Interviewer: A tryptophan sits in a short helix at this site, on an ASCH domain-containing protein from Gammaproteobacteria.

The target sequence is MKALSVIKPWASMIAAGTKTLEIRSWKPDSLPMLNIALVENTVRLTEKGQHDLDGQIVAIIDVTACKPWIKADCRNAGCEDSQFEEGWLAWEISNVRPLKRPVNAVARRKFYDLSRSEKEALEQQKSVFEKSEYQRANSQF

Our starting 70-residue minibinder is NREMTLAEFKAEIERLLAEHKVDPAFAAHFDYMETDEGQKNVEGAKEILATGIMAYAKKNGIPPPHLANN

Folding the sequences together gives this model.
């Protein structure tokens, strides 16, 4: 299971559905990327191999598209218009499934694999996750 | 029209994080979304939270999303 780390408070906006675009200068290796663990942390990871031991999985997300970032998308990216920069990519985030309780996880750069223990802890919430999807599908209307 | 001070906003966020392990920007948002009214006005609730979070980040010198996470 792949993970992506996002710094607080921006990961919280994704989990709540207020930030629907993730802005990066690089693109995913493939699309769509389904069932990505969104890891929230507080330490900027600027160097290869750097990690943050105090991360938390806050949601499961899908990454469904990658397109040029345009100024009209700033609000959905969690940015003010003055913070817009040409040459960046906007990744569409969809199917956000917040966890009922955060799961401890290491935050790393780019897309990475969760450890066995992190996946096992996440699977203990699997029955809650499947029920949440069922309830959301039946109550959408 | 009293704006929340940086110290007041920071203290509120830290308290909510420590006590509830819930993103403090979303605690009242999640409660509101569980009400009948909140289910009808989800986009308005999201807008309020988004504005508050972005203002907090700006006041605390937290980089915008693309610079923070790239």
């Amino acid at each position: 299971m792949k993970a992506l780390s996002v710094i607080k408070p921006w990961a919280s906006m994704i989990a709540a559905g207020t930030k629907t675009l993730e802005i990066r200068s690089w693109k995913p290796d493939s699309l769509p990327m389904l069932n990505i663990a969104l890891v929230e942390n507080t330490v900027r990871l600027t160097e290869k191999g750097q990690h943050d031991l105090d991360g938390q999985i806050v949601a499961i997300i899908d990454v469904t598209a990658c397109k040029p970032w345009i100024k009209a998308d700033c609000r959905n990216a969690g940015c003010e218009d003055s913070q817009f920069e040409e040459g960046w990519l906007a990744w569409e985030i969809s199917n956000v499934r917040p966890l009922k309780r955060p799961v401890n996880a290491v935050a790393r750069r780019k897309f990475y694999d969760l450890s066995r223990s992190e996946k096992e802890a996440l699977e203990q919430q699997k029955s809650v996750f499947e029920k949440s999807e069922y309830q959301r599908a039946n109550s959408q209307f | 029209n009293r704006e929340m001070t940086l110290a007041e906003f920071k203290a509120e966020i830290e308290r909510l994080l420590a006590e509830h392990k819930v993103d403090p920007a979303f605690a009242a948002h999640f409660d509101y979304m569980e009400t009948d009214e909140g289910q009808k006005n989800v986009e308005g609730a999201k807008e309020i939270l988004a504005t508050g979070i972005m203002a907090y980040a700006k006041k605390n010198g937290i980089p915008p999303p693309h610079l923070a996470n790239n």

How does the binder meet that tryptophan?

Designer: Its third helix and the tail loop that follows both touch the target's Trp10. All structures and outcomes here are computed, not measured.

Interviewer: What does p.Pro64Asn do in that tail?

Designer: The predicted effect is strongly negative. The binder's Pro64 rests against the target's Gln83, and the mutant cannot be placed reliably. Proline restricts the backbone, so asparagine may leave the tail too flexible.

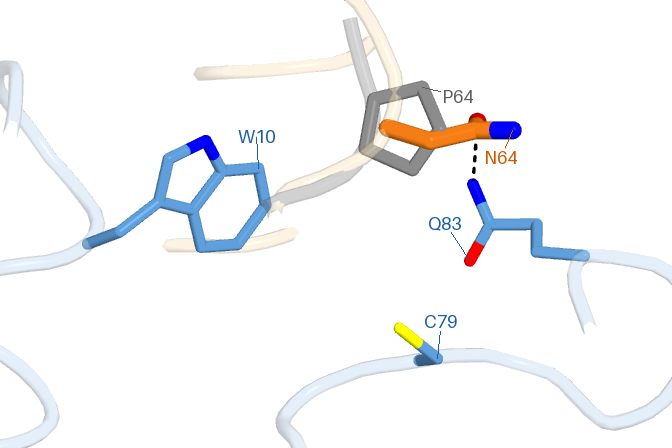
The p.Pro64Asn edit near target Trp10, Cys79 and Gln83, with the old side chain gray, the new one orange and target residues blue. Here and below, any dashes link polar atoms that lie close in one sampled model; the text counts only contacts that most of the models share.

Interviewer: And p.Glu47Lys, p.Ala57Thr and p.Leu67Phe together?

Designer: Their predicted effect is very negative, with no dependable pose. In the reference, our best design so far, third-helix Glu47 and Ala57 meet target Arg75 and Trp10 respectively, while tail Leu67 touches target Trp88. Lysine could turn a salt bridge into repulsion, but either bulkier replacement might also interfere.

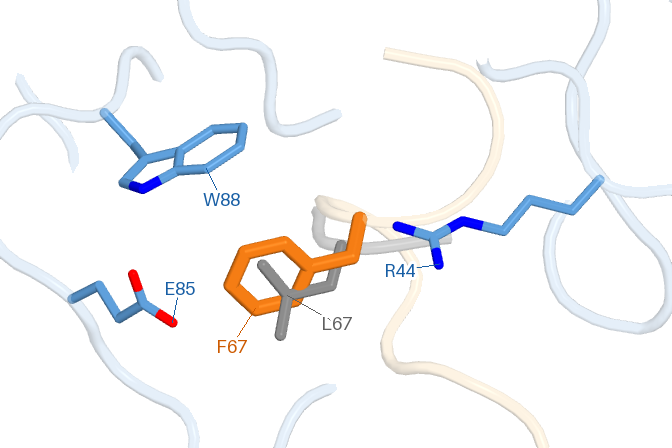
The p.Leu67Phe edit beside target Arg44, Glu85 and Trp88.

Interviewer: What about p.Asp23Lys with p.Ala68Met?

Designer: The pair has a large negative predicted effect, leaving the pose uncertain. In the reference, second-helix Asp23 has no steady partner, and tail Ala68 only grazes target Ile7, Trp10 and Arg44. Such sparse contacts don't explain the loss.

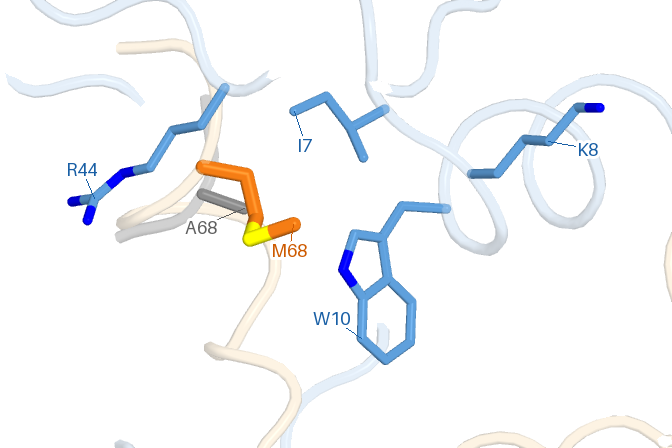
The p.Ala68Met edit among target Ile7, Lys8, Trp10 and Arg44.

Interviewer: How do p.Thr51Asp and p.His66Pro fare?

Designer: The predicted effect is positive, and this mutant becomes the reference. On the third helix, Asp51 replaces a hydrogen bond to target Arg75 with a salt bridge. In the tail, Pro66 gives up histidine's hydrogen bond to target Glu85 but still lies against target Ile23, Trp69 and Trp88. Charge pairing and a stiff, nonpolar ring could each help.

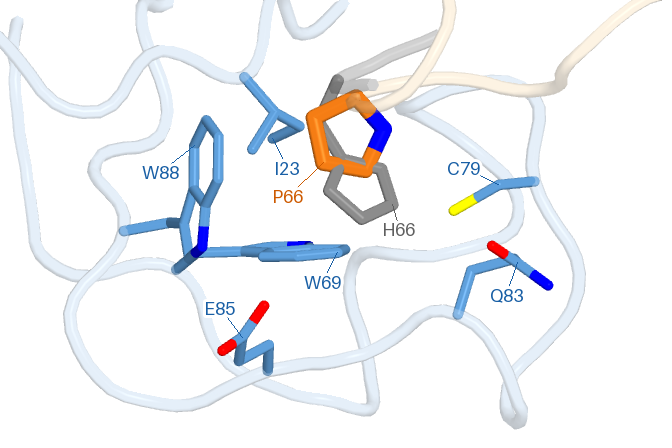
The p.His66Pro edit with target Ile23, Trp69, Glu85 and Trp88.

Interviewer: What follows from p.Ala50Ser and p.Pro65Val?

Designer: A sharply negative predicted effect, and no trustworthy placement. The reference's third-helix Ala50 touches target Thr18, while tail Pro65 lies against target Trp10 and Gly78. Serine favors helices less than alanine, and valine lacks proline's backbone constraint, so either might unsettle the fit.

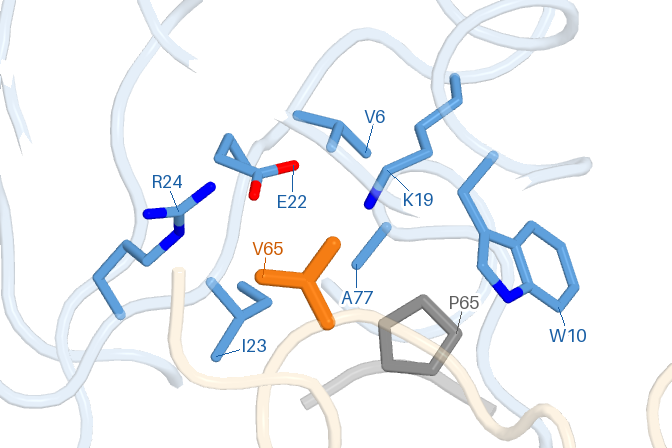
The p.Pro65Val edit with target residues including Trp10, Ile23 and Ala77.

Interviewer: And p.Lys46Thr by itself?

Designer: Its predicted effect is strongly positive, making it the new reference. This third-helix position touches target Thr18 before and after, but the pose shifts. On the binder's second helix, Asp23 gains a salt bridge to target Lys8, despite nearing the like-charged target Glu40, and Phe26 reaches target Pro9. The gain plausibly comes from that repositioning.

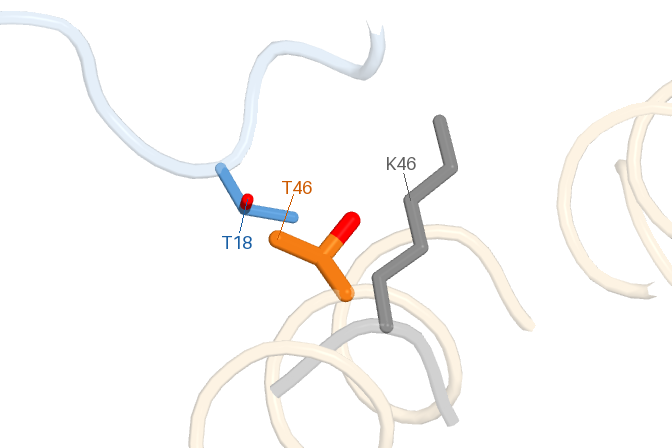
The p.Lys46Thr edit next to target Thr18.

Interviewer: With that carried forward, what about p.Phe26Ile and p.Glu47Asp?

Designer: The predicted effect is neutral, so the reference stays. Binder Phe26 covers target Pro9, Ser12, Met13 and Ala16, whereas isoleucine reaches only Ser12. Binder Asp47 keeps the backbone hydrogen bond to target Arg75 and adds a salt bridge. The loss and gain may cancel.

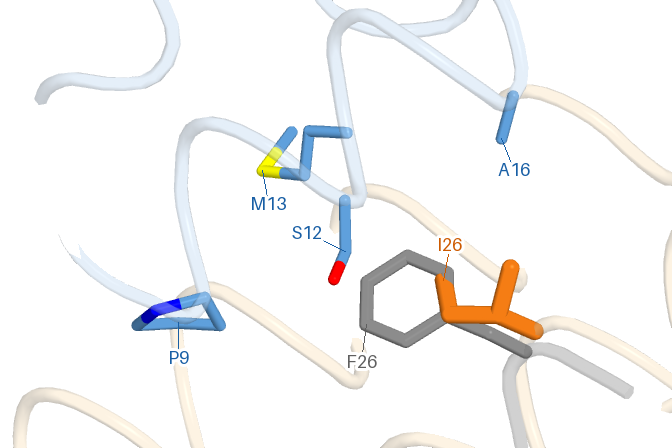
The p.Phe26Ile edit facing target Pro9, Ser12, Met13 and Ala16.

Interviewer: Suppose we make p.Phe26Ala and p.Phe30Met.

Designer: Then the predicted effect is heavily negative. Both second-helix positions lose steady contact, including Phe30's with target Ala15, Ala16 and Pro98. Broad aromatic rings probably cover this largely nonpolar surface better, though the two losses cannot be weighed separately.

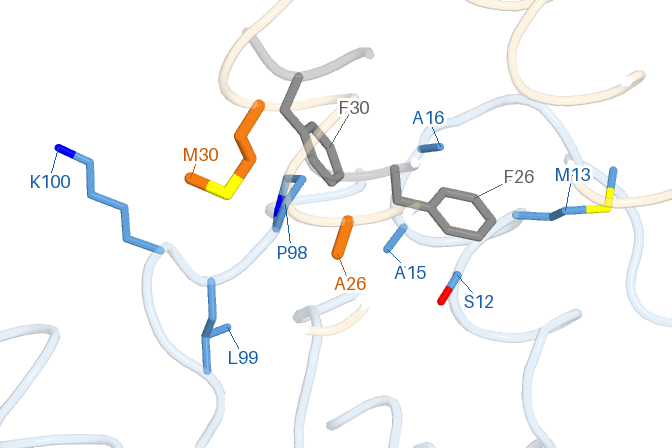
The p.Phe26Ala and p.Phe30Met edits near target Met13, Ala15, Ala16 and Pro98.

Interviewer: What does p.His29Phe do on that helix?

Designer: It has a strongly negative predicted effect. Histidine touches target Ala16, but phenylalanine finds no steady partner. The pose shifts, separating binder Asp23 from target Lys8 and binder Phe26 from target Pro9. In this sequence, the edit seems to disturb the helix's seating.

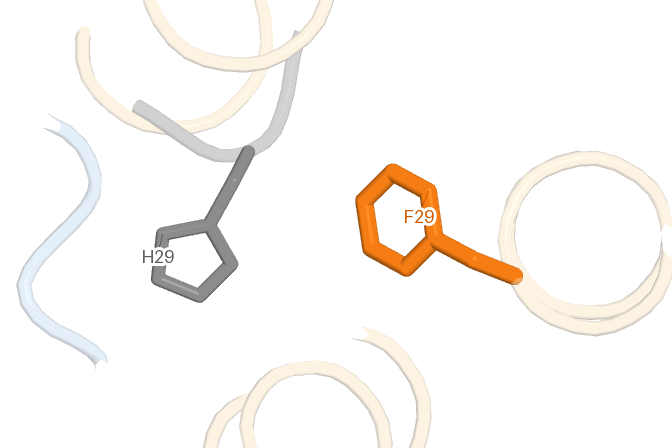
The p.His29Phe edit, with the old binder laid onto the new pose and no target residue close enough to draw.

Interviewer: How about p.Asp23Ser, p.Ala57Glu and p.Leu67Gln?

Designer: For these, the predicted effect is very negative, and the pose is unresolved. Serine cannot form Asp23's salt bridge with target Lys8, and glutamate puts bulk and charge where Ala57 meets target Trp10. Leu67 bonds to target Arg44 through its backbone, so glutamine's role is unclear.

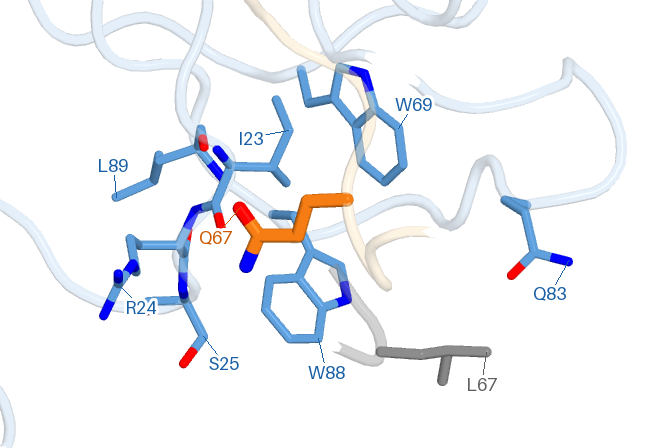
The p.Leu67Gln edit, with the mutant laid onto the earlier pose, near target Ile23, Arg24 and Trp88.

Interviewer: What happens with p.Pro66Phe?

Designer: The predicted effect is essentially nil, and the reference keeps proline. Phenylalanine retains the tail's contacts with target Ile23, Trp69 and Trp88 and extends to Cys79, Gln83 and Glu85. There is apparently room for it, but wider contact may only offset lost rigidity.

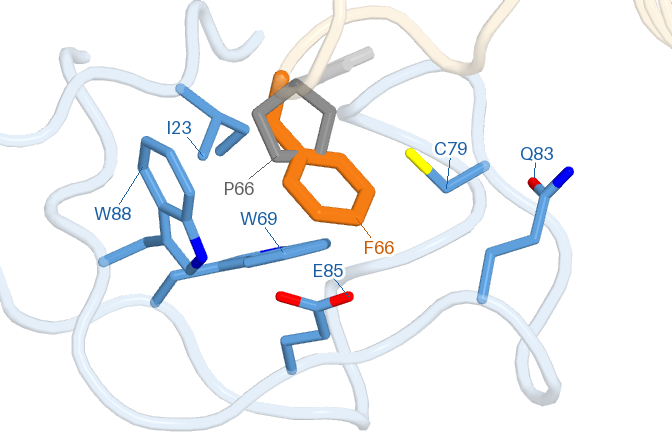
The p.Pro66Phe edit among target Ile23, Trp69, Cys79, Gln83, Glu85 and Trp88.

Interviewer: And its neighbor, p.Leu67Lys?

Designer: That edit's predicted effect is markedly negative. Lysine keeps the backbone bond to target Arg44 and adds a salt bridge to target Glu85. However, binder Asp51 loses its bridge to target Arg75, and the tail's hydrogen bonds rearrange. The new charge pair may not repay those disruptions.

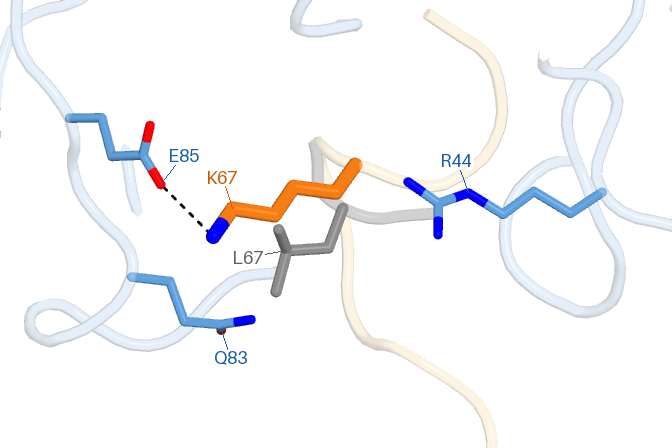
The p.Leu67Lys edit with target Arg44, Gln83 and Glu85.

Interviewer: What of p.Ala27Gln, p.His29Phe and p.Thr46Lys combined?

Designer: Together their predicted effect is positive, and all three enter the reference. Second-helix position 27 has no steady target contact either way, Phe29 touches target Ala16 as histidine did, and the restored Lys46 still meets target Thr18. The contacts don't explain the gain. Since Phe29 fared badly alone and replacing Lys46 helped earlier, their effects appear to depend on the surrounding sequence.

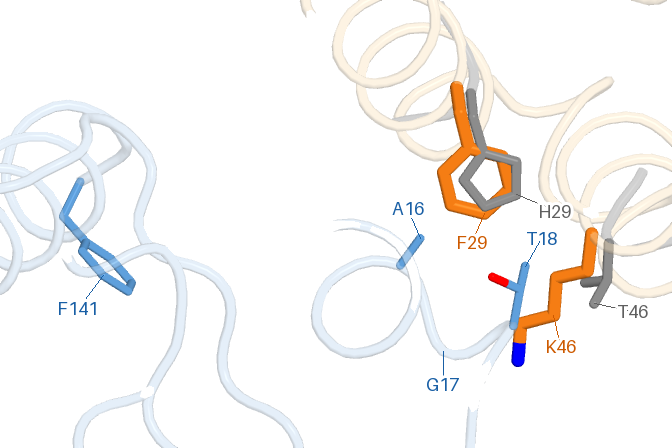
The p.Thr46Lys and p.His29Phe edits near target Ala16, Gly17 and Thr18.

Interviewer: From there, what do p.Phe29Tyr, p.Phe30Ile and p.Pro63Lys give?

Designer: A large negative predicted effect. Tyr29 adds a hydrogen bond to the backbone of target Ala16, and tail Lys63 preserves the backbone bond to target Trp10. But Ile30 trades target Ala15 and Ala16 for Lys100, while binder Phe26 leaves target Pro9, Met13 and Ala16. Losing that nonpolar coverage may outweigh the added bond.

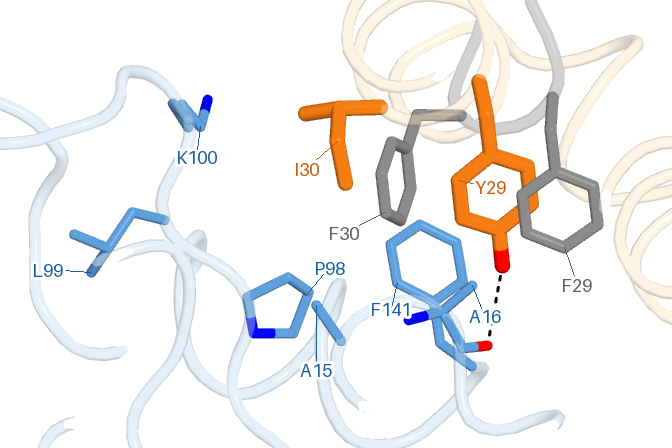
The p.Phe30Ile and p.Phe29Tyr edits beside target Ala15, Ala16, Pro98 and Lys100.

Interviewer: And p.Glu47Gln, p.Pro66Tyr and p.Asn70Gln?

Designer: Here the predicted effect is deeply negative. Gln47 hydrogen-bonds to target Arg75, which glutamate only brushed, and Tyr66 adds bonds to target Gln83 and Glu85. Yet terminal Gln70 loses asparagine's hydrogen bonds to target Ser5, Arg24, Asn41 and Leu45. The pose shifts, and binder Asp23 parts from target Lys8. Glutamine may be too long for that polar niche, though it isn't tested alone.

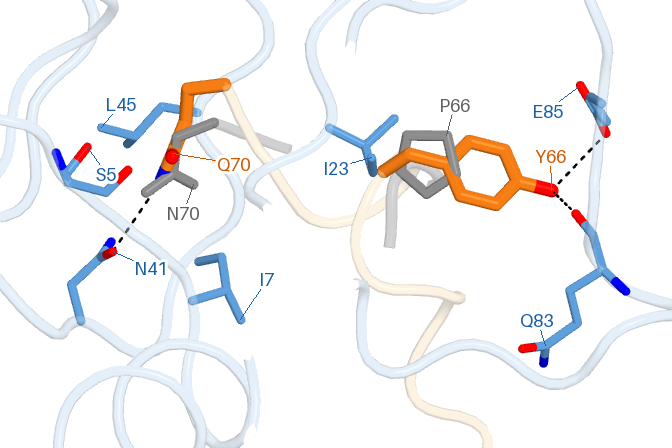
The p.Asn70Gln and p.Pro66Tyr edits with target Ser5, Asn41, Leu45, Gln83 and Glu85.

Interviewer: How do p.Asp51Ser, p.Ala57Gln and p.Pro63Leu turn out?

Designer: The predicted effect is strongly negative, with no reliable complex. Serine removes the charge pairing with target Arg75, glutamine may crowd target Trp10, and leucine could loosen the backbone that bonds to that tryptophan. Any of these might contribute.

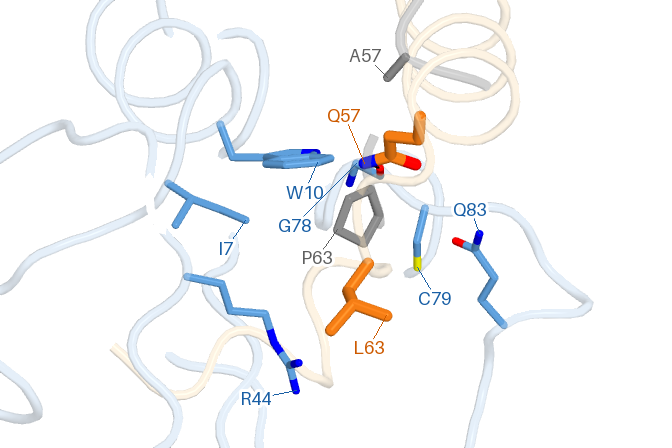
The p.Ala57Gln and p.Pro63Leu edits near target Trp10, Gly78 and Cys79.

Interviewer: What about p.Pro66Met, p.Ala68Glu and p.Asn70Phe?

Designer: These tail edits have a very negative predicted effect. Met66 exchanges target Trp88 for Cys79 and Gln83, while Glu68 touches target Ile7 as alanine did. Phe70 reaches target Arg109 and Lys110 but loses the bonds to Ser5, Asn41 and Leu45, which its nonpolar ring cannot supply. The pose shifts and the bridge to target Lys8 breaks, perhaps because the tail loses its anchor.

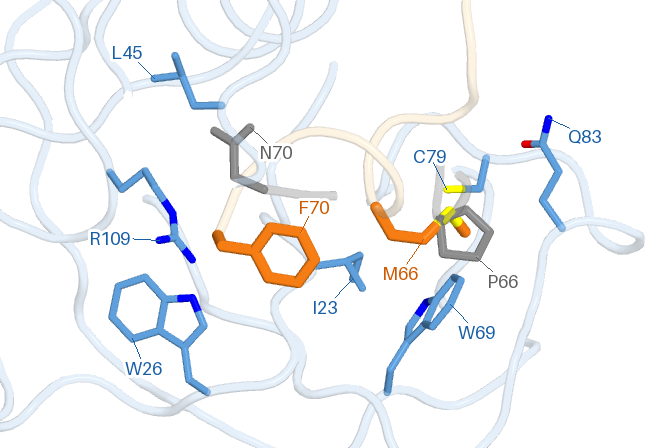
The p.Asn70Phe and p.Pro66Met edits, with the old binder laid onto the new pose, near target Ile23, Leu45, Trp69 and Arg109.

Interviewer: Which design comes out best overall?

Designer: The one carrying p.Ala27Gln, p.His29Phe, p.Thr51Asp and p.His66Pro. It has a confident modelled interface and is predicted to bind far better than the start.

Its sequence is NREMTLAEFKAEIERLLAEHKVDPAFQAFFDYMETDEGQKNVEGAKEILADGIMAYAKKNGIPPPPLANN

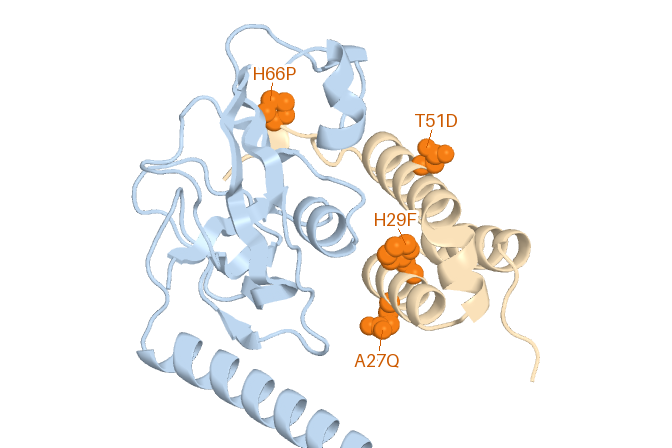
The whole final complex, with the target pale blue, the binder pale orange and side chains that differ from the start as orange spheres.

Interviewer: So what does this target want?

Designer: The predictions favor nonpolar coverage of the target surface from Pro9 to Ala16, supplied by binder Phe26, Phe30, Ile53 and Met54, with small Ala57 against target Trp10. Around it, they favor complementary charges: binder Asp23, Asp51 and Lys58 opposite target Lys8, Arg75 and Glu80, respectively.

In the tail, they favor prolines at 63 to 65, proline or phenylalanine at 66 against target Ile23, Trp69 and Trp88, and a short, polar Asn70. The choices at binder positions 29 and 46 depend on context.

They argue most directly against asparagine at 64 and lysine at 67. Enlarging Ala57, replacing Phe30 or replacing Asn70 also looks risky, though those edits only appear alongside others. Above all, the predictions discourage gaining a local contact at the cost of the established ones.